Interviewer: The target is a bacterial lipid/polyisoprenoid-binding YceI-like domain-containing protein: MKFVAALIVTMGVSTAAMAQSVVMDVVLNPMGDFKGKTSDVKGQAVVNGDEVSAENIVVNLKSLKTGVELRDKHTQKHLETEKFPEAVLLSAKGKGGKGTGKIKIRGVEKDISGVYKVEGKTLKAKFKLKLSDFGIEDINYMGVGVEDEVTLAVTVPVK

The starting nanobody, numbered sequentially along its chain, is: QVQLVESGGGLVQAGGSLRLSCAASGFTFSDYAMAWFRRAPGKEREFVAAIQTEDGRTFYTDSVKGRFTISRDHAKNTVSLQMNSLRPEDTAVYYCAAFLPTLFIRRPDDLAYWGQGTRVTVSA

Co-folded model of the target and the binder:
Amino acid sequence: MKFVAALIVTMGVSTAAMAQSVVMDVVLNPMGDFKGKTSDVKGQAVVNGDEVSAENIVVNLKSLKTGVELRDKHTQKHLETEKFPEAVLLSAKGKGGKGTGKIKIRGVEKDISGVYKVEGKTLKAKFKLKLSDFGIEDINYMGVGVEDEVTLAVTVPVK
Amino acid sequence: QVQLVESGGGLVQAGGSLRLSCAASGFTFSDYAMAWFRRAPGKEREFVAAIQTEDGRTFYTDSVKGRFTISRDHAKNTVSLQMNSLRPEDTAVYYCAAFLPTLFIRRPDDLAYWGQGTRVTVSA
Repeated sequence: MKFVAALIVTMGVSTAAMAQSVVMDVVLNPMGDFKGKTSDVKGQAVVNGDEVSAENIVVNLKSLKTGVELRDKHTQKHLETEKFPEAVLLSAKGKGGKGTGKIKIRGVEKDISGVYKVEGKTLKAKFKLKLSDFGIEDINYMGVGVEDEVTLAVTVPVK
Repeated sequence: QVQLVESGGGLVQAGGSLRLSCAASGFTFSDYAMAWFRRAPGKEREFVAAIQTEDGRTFYTDSVKGRFTISRDHAKNTVSLQMNSLRPEDTAVYYCAAFLPTLFIRRPDDLAYWGQGTRVTVSA
């Protein structure tokens, strides 16, 4: 009885928020990896039959968190978020769990491809980017290097 | 004011053990991955082992896996390298290092700190 009443009071408002997120997986050889995460993502996917599409999905890069405050500052500085505060999926389309699109980061537009799955009212996608495609220098310090390829996992609502 | 001070080096016979320690000060210890590198005579400095900031995952170069163990003590701001089953090819100066693991470095000067090194000699 008490648990049901408490759940009713708290669920109705806070759980209505849209499920959106970006997780960026970065690998450092040989030092391991870390994740950058944000939920400040605007826009939605459209599902029409067995096809999906999206336009202008906007990610606030200033909101990206890595779990270490100093790393957050360095990430934003090197992404030049004062000049380019947003990453934008300009367009995307998909069918059969595979999709293509065009993304703009640091003023550079690049084609992307990946996979997706629609789960209820959300779409989850995964794709890879090369840091060098966006003008981010090869980072190698004393035999420790960042892998050029990063993996992005994106969750957006479905209209 | 950043200091990384290694200790525990010395002369040891093959098959023996040593424990290296590194005392850190002058920076926020918990923000940095800690690592050991080594330089053998006439060779470039190479990675040995690291321990991450967030989840304490450890990483080792292939030649030391199963023999060396890195650990850190956040209360004492120290990192240690337990070296077992030592071989003559482990002979080197061992350096403690602190790295801020980041994606997008244009090599800012304060992303890596180094100790002075401690010598390990493994005799046959």

Designer: All structures and binding effects here come from computed models of the complex, not from measurements.

Interviewer: The first step is Q52T+L100Y, in the binder's CDR2 and CDR3 loops. With no reliable starting pose, neither old residue has assignable contacts. Does the binder hold on any differently?

Designer: Yes, it is predicted to lose hold, so the start remains our baseline, the best design so far. The variant has no reliable pose either, which leaves the decline unexplained.

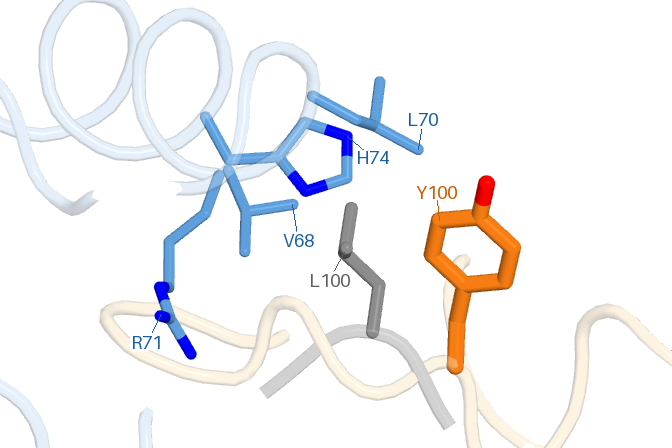
L100Y is shown with target Val68, Leu70, Arg71 and His74, with the old side chain gray, the new one orange and target residues blue. In every panel, a dashed line is a polar contact in that particular model; the discussion ignores those that don't recur across predictions.

Interviewer: R106T+P108V replaces two CDR3 residues, also without known partners. Is binding lost?

Designer: No, predicted binding is about the same, and the baseline stays. Removing this charge and proline still leaves the binder's placement uncertain.

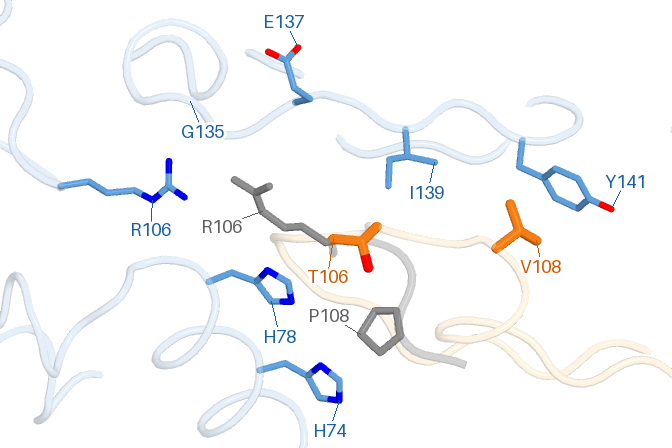
R106T+P108V is shown with target His74, His78, Glu137 and Tyr141.

Interviewer: P101L+F104K changes two other CDR3 residues with no defined contacts. Is it tolerated without loss of affinity?

Designer: Yes, and predicted affinity even improves greatly, making this the baseline. A credible pose emerges, with binder Leu101 against target Leu28 and Gly32, and binder Lys104 against target His78 and Ile139. Leucine may free the backbone while adding a hydrophobic contact, but either replacement could be responsible.

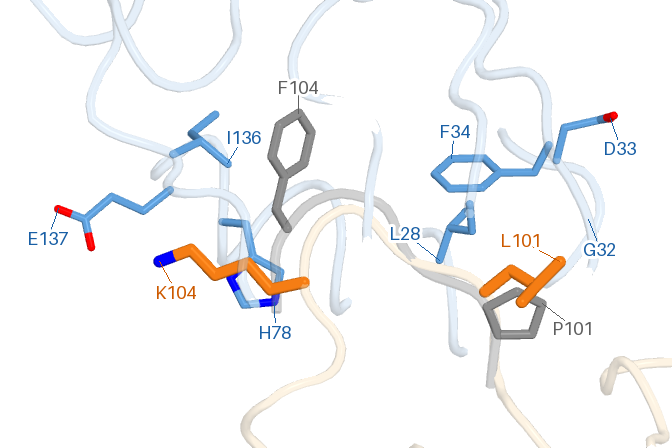
P101L+F104K is shown with target Leu28, Gly32, His78 and Ile136.

Interviewer: CDR3's Phe99 rests on target Met31, Tyr141 and Val144. If we swap in F99L, does the hold change?

Designer: Yes, the modelled hold is far weaker, so Phe99 stays. Of those partners, leucine keeps only Met31. Binder Leu101 also picks up that methionine, while binder Leu111 leaves target His74. The aromatic ring probably spans a patch too broad for leucine.

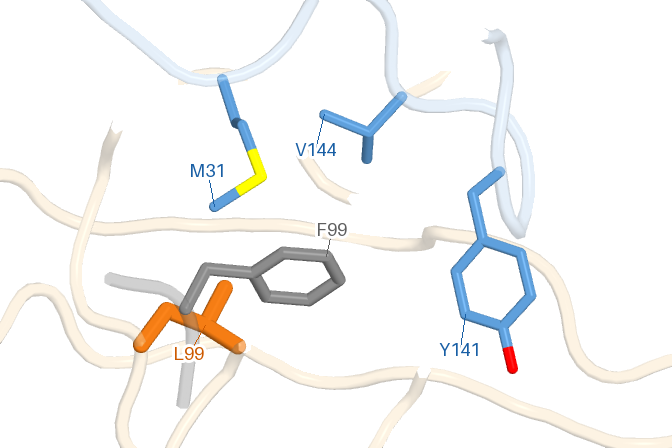
F99L is shown with target Met31, Tyr141 and Val144.

Interviewer: CDR3's Asp110 hydrogen-bonds to target His74. Is binding lost with D110E?

Designer: No, predicted binding is gained, and D110E joins the baseline. Glutamate keeps the hydrogen bond and also lies against target Leu70 and His74, so its extra methylene seems to supply useful reach. Binder Leu101 gains a backbone hydrogen bond to target Arg71, though binder Leu103 loses target Leu131.

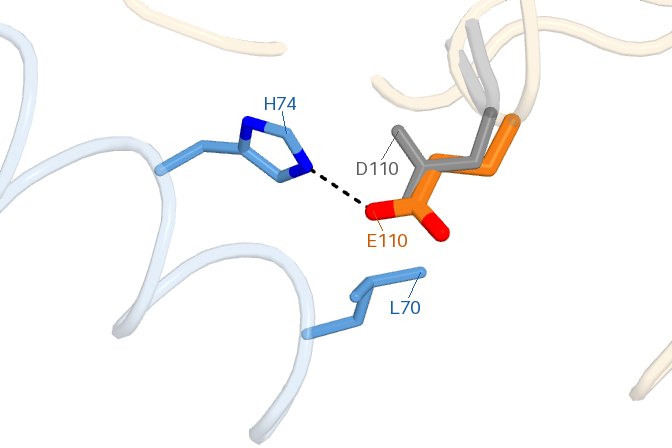
D110E is shown with target Leu70 and His74.

Interviewer: Besides that backbone bond, binder Leu101 touches target Leu28 and Gly32, while binder Lys104 now meets target His78 and Ile136. Is L101P+K104R tolerated?

Designer: No, computed affinity falls sharply, and the baseline stands. Proline keeps the backbone bond but loses both packing partners. Arginine adds target Glu137 and Asp138, and contacts around target Met31 rearrange. Losing leucine's packing is a plausible cause, although arginine may contribute.

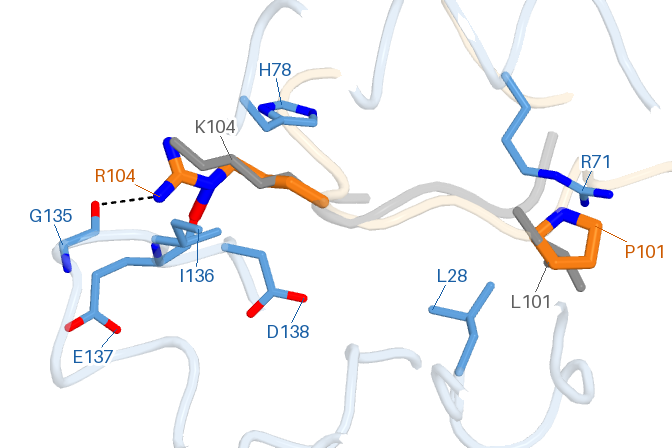
L101P+K104R is shown with target Leu28, Arg71, His78 and Asp138.

Interviewer: CDR2's Phe59 covers target Met31 and Gly32, and CDR3's Thr102 touches target His74. Does F59K+T102F alter the binder's grip?

Designer: Yes, the predicted grip is much weaker, so neither is kept. No dependable pose remains. A charge beside methionine or a bulky ring at binder position 102 could each be disruptive, but this pair cannot separate them.

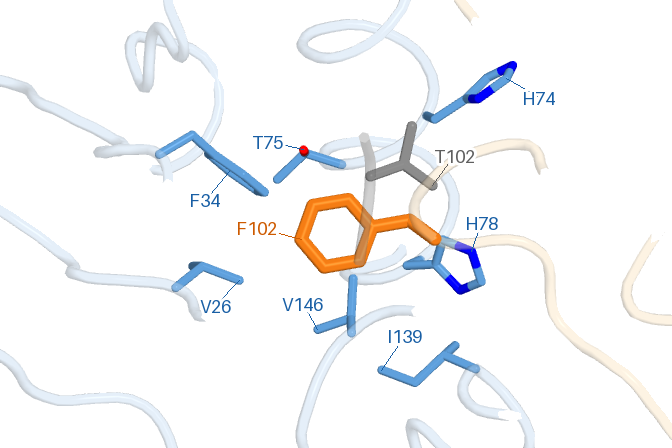
T102F is shown with target Phe34, His74, Thr75 and His78.

Interviewer: CDR3's Ile105 contacts target Leu28 and Tyr141, and its backbone hydrogen-bonds to target Asp138. Is binding lost with I105R?

Designer: Yes, modelled binding declines, and Ile105 stays. Arginine keeps the backbone bond and adds a salt bridge to Asp138, but gives up both hydrophobic contacts. Binder Glu110 also loses its hydrogen bond to target His74. The new charge pair apparently cannot repay those losses.

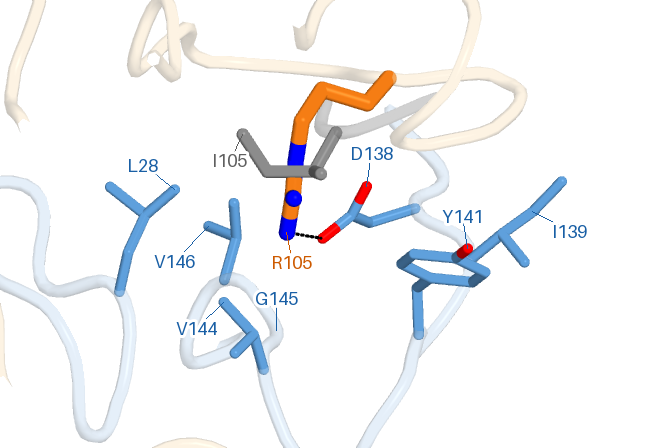
I105R is shown with target Leu28, Asp138 and Tyr141.

Interviewer: Binder Phe99 sits on target Met31, Tyr141 and Val144, and CDR3's Arg107 leans on the same tyrosine. Is F99L+R107N tolerated without loss of affinity?

Designer: No, predicted affinity is lost, so the baseline is unchanged. Leucine again retains only Met31, and asparagine finds no lasting partner. The binder's framework gains contacts with target Met142 and Val144, but these seem insufficient to offset the reduced packing around Tyr141.

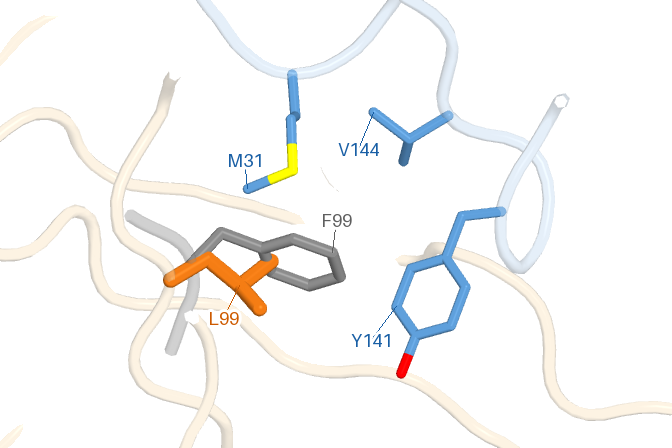
F99L is shown with target Met31, Tyr141 and Val144.

Interviewer: With F59L+R107L, leucines replace the phenylalanine on target Met31 and Gly32 and the arginine on target Tyr141. Does the binder hold on differently?

Designer: Yes, it is expected to hold far less well, and the pair is dropped. Its pose becomes uncertain, so contacts cannot explain why. Hydrophobicity alone may not substitute for shape at one or both positions.

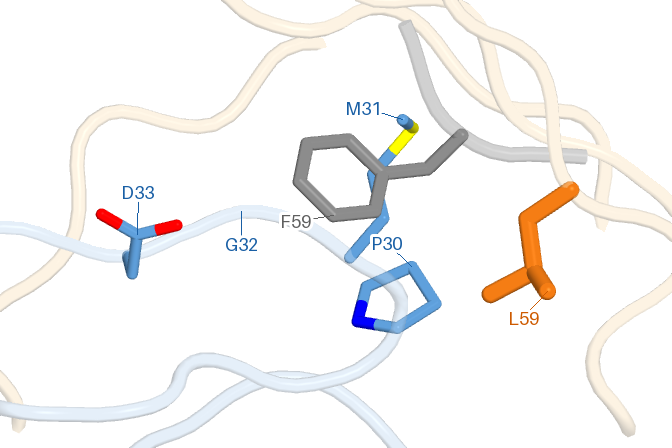
F59L is shown with target Pro30, Met31, Gly32 and Asp33.

Interviewer: T102W changes only the binder threonine beside target His74. Is binding lost?

Designer: Yes, predicted binding declines steeply, and Thr102 stays. The model can no longer place the binder reliably. Together with the earlier phenylalanine variant, this suggests there is too little room here for an aromatic ring.

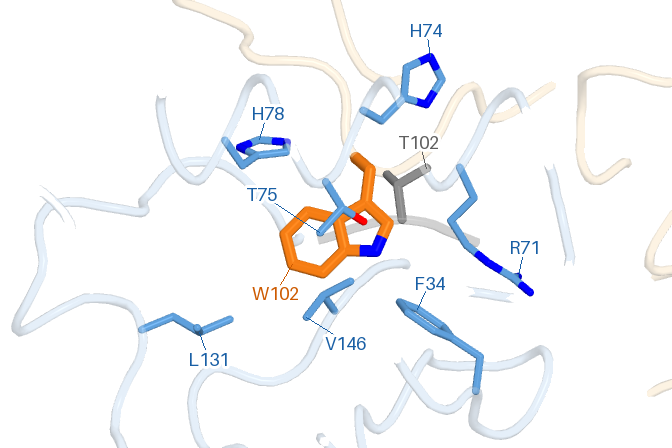
T102W is shown with target Phe34, Arg71, His74 and His78.

Interviewer: CDR1's Asp31 touches target Val68, and binder Arg107 touches target Tyr141. Is D31L+R107I tolerated?

Designer: No, much of the computed affinity is lost, and we keep the baseline. There is no trustworthy pose to interpret. Each variant replacing Arg107 has fared worse, hinting that its long side chain matters, but each also carries a second replacement.

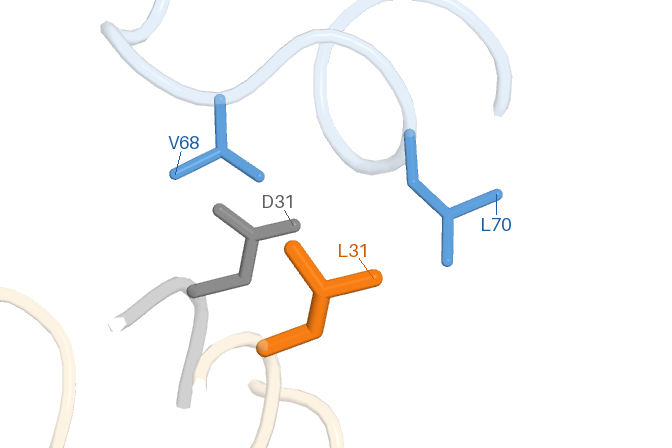
D31L is shown with target Val68 and Leu70.

Interviewer: CDR1's Ala35 grazes target Met31. Binder Ile105 meets target Leu28 and Tyr141, with a backbone bond to Asp138. Does swapping in A35V+I105R change the hold?

Designer: Yes, the modelled hold weakens, so neither carries forward. Valine reaches Met31, but the pose shifts. Arginine now forms a salt bridge with target Glu80 and hydrogen bonds with target Lys77 and His78, close to the like charge of target Arg106. As before, trading isoleucine's hydrophobic contacts for polar ones looks unfavorable, though valine's share is unknown.

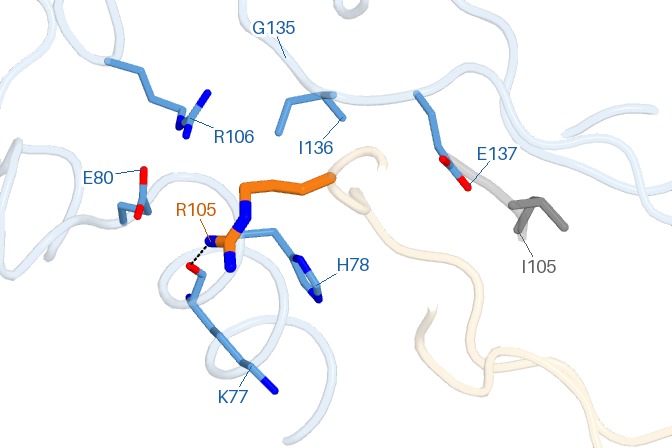
I105R is shown with target Lys77, His78, Glu80 and Arg106, with the old binder laid onto the new pose.

Interviewer: In CDR3, Pro108 has no consistent target contact, and Ala112 rests on target Tyr141. Is binding lost with P108G+A112T?

Designer: No, predicted binding improves, and both enter the baseline. Glycine has no regular partner either, and threonine stays on Tyr141. Binder Tyr32 gains target Leu70, while binder Thr102 switches from target His74 to His78. Glycine might let the loop settle, or threonine might fit the tyrosine better; neither effect is isolated.

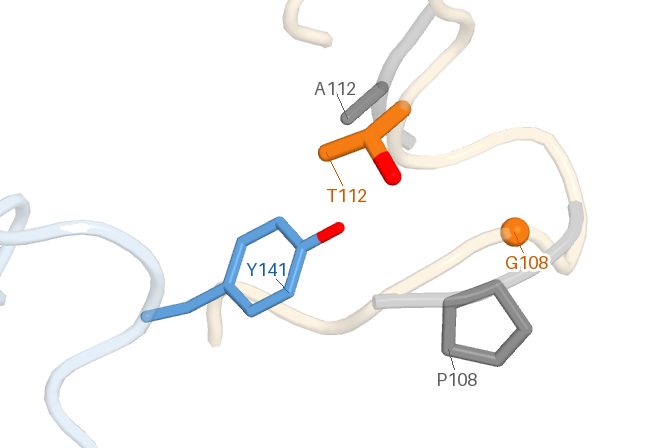
P108G+A112T is shown with target Tyr141.

Interviewer: T102S+T112S trims the binder threonines on target His78 and Tyr141, respectively. Is that tolerated?

Designer: Yes, with predicted affinity essentially unchanged, so the baseline keeps its threonines. Both serines only brush the target. The two methyl groups appear to contribute little, consistent with binder position 102 mainly needing to be small.

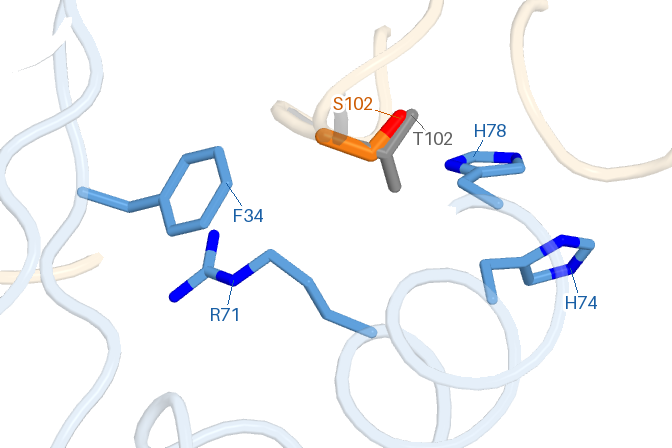
T102S is shown with target Phe34, Arg71, His74 and His78.

Interviewer: CDR2's Gln52 hydrogen-bonds to the backbone of target Met31, while CDR3's Asp109 skims target His74 and Lys77. Does Q52H+D109Q hold on any differently?

Designer: Yes, it holds far more weakly in the prediction and is set aside. Histidine lies against target Gly32 without the hydrogen bond, and binder Gln109 has no stable contact. Binder Tyr32 and Thr102 also lose their packing. The missing bond may be the cause, though removing aspartate's charge could matter too.

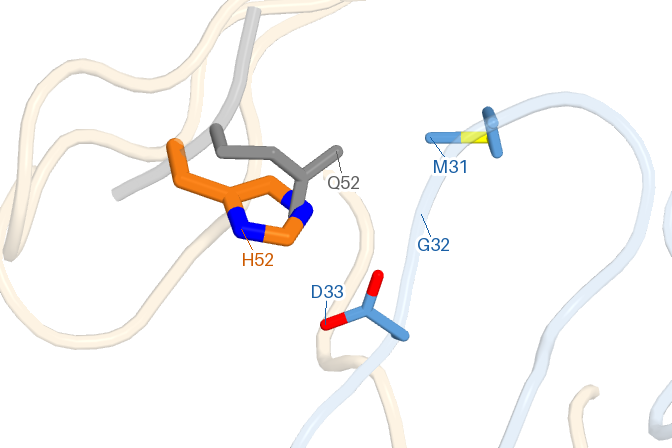
Q52H is shown with target Met31, Gly32 and Asp33.

Interviewer: CDR1's Ala33 and Ala35 both make only glancing contact with target Met31. Is binding lost with A33V+A35M?

Designer: Yes, computed binding drops greatly, so both alanines stay. Valine still hardly reaches Met31, while the new methionine extends to target Pro30 and Val144. The binder's framework residues Phe37 and Phe47 lose target Val144 and Met31, respectively. The added bulk probably displaces existing packing.

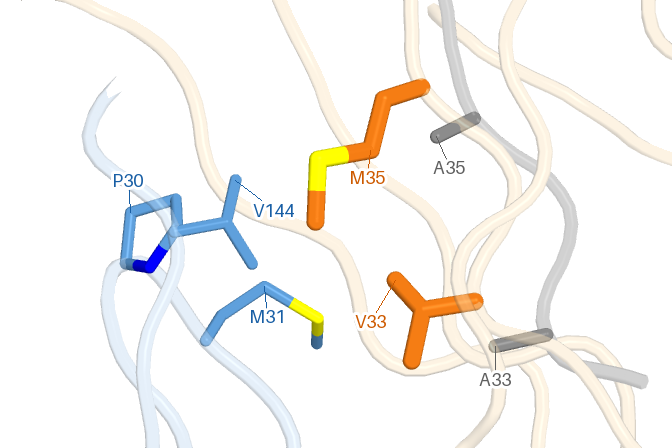
A33V+A35M is shown with target Pro30, Met31 and Val144.

Interviewer: In CDR3, Leu100 lies along target Leu70, Arg71 and His74, and Leu101 against target Leu28 and Gly32. Is L100M+L101V tolerated?

Designer: No, predicted affinity is much lower, and both leucines stay. Methionine trades target His74 for Val68. Valine trades target Gly32 for Asp33 and Phe34, adding a backbone bond to Arg71. Binder Tyr32 and Thr102 lose their packing, and binder Glu110 its hydrogen bond. Even conservative shape changes here seem to unsettle the surrounding interface.

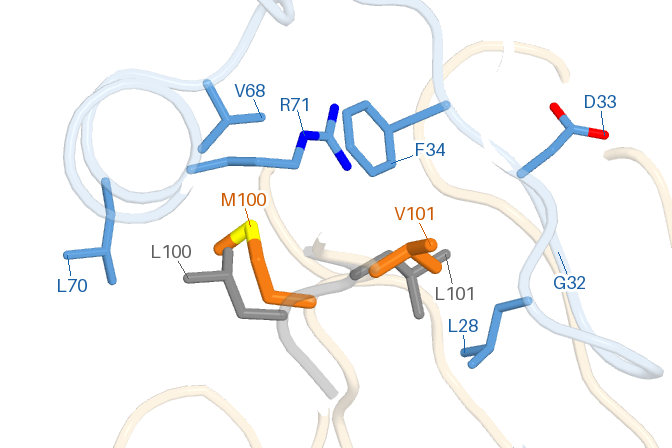
L100M+L101V is shown with target Leu28, Gly32, Phe34, Leu70 and Arg71.

Interviewer: Which design comes out best overall?

Designer: The one carrying P101L+F104K+P108G+D110E+A112T. It has a confidently modelled interface and is predicted to bind far better than the start: QVQLVESGGGLVQAGGSLRLSCAASGFTFSDYAMAWFRRAPGKEREFVAAIQTEDGRTFYTDSVKGRFTISRDHAKNTVSLQMNSLRPEDTAVYYCAAFLLTLKIRRGDELTYWGQGTRVTVSA

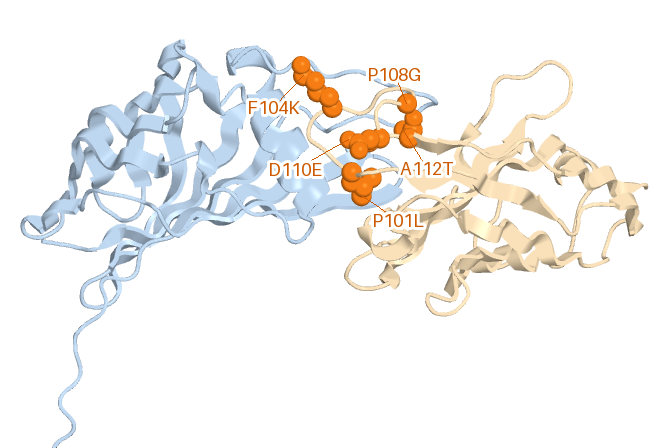
The whole final complex is shown with the target pale blue, the binder pale orange and side chains that differ from the start as orange spheres.

Interviewer: What does this target want from a binder?

Designer: The predictions favor closely fitted hydrophobic side chains in CDR3: an aromatic Phe99 on target Met31 and Val144, Leu100 along the target helix bearing Leu70 and His74, Leu101 on target Leu28 and Gly32, and Ile105 on target Leu28 and Tyr141. Binder Leu103 also reaches target Val26, Phe34 and Leu131, though it is never varied.

Around that core, they favor the binder's longer Glu110 for bonding to target His74, and a small residue at binder position 102. Support for binder Gln52 and Phe59 by target Met31, binder Lys104 on target His78, binder Arg107 and Thr112 on target Tyr141, and a flexible binder Gly108 comes only from paired replacements.

In the binder, they argue against aromatic rings at 102, leucine at 99, arginine at 105 and enlarging 33 and 35 together. New contacts, even salt bridges, tend not to help predicted binding when they cost the existing hydrophobic fit.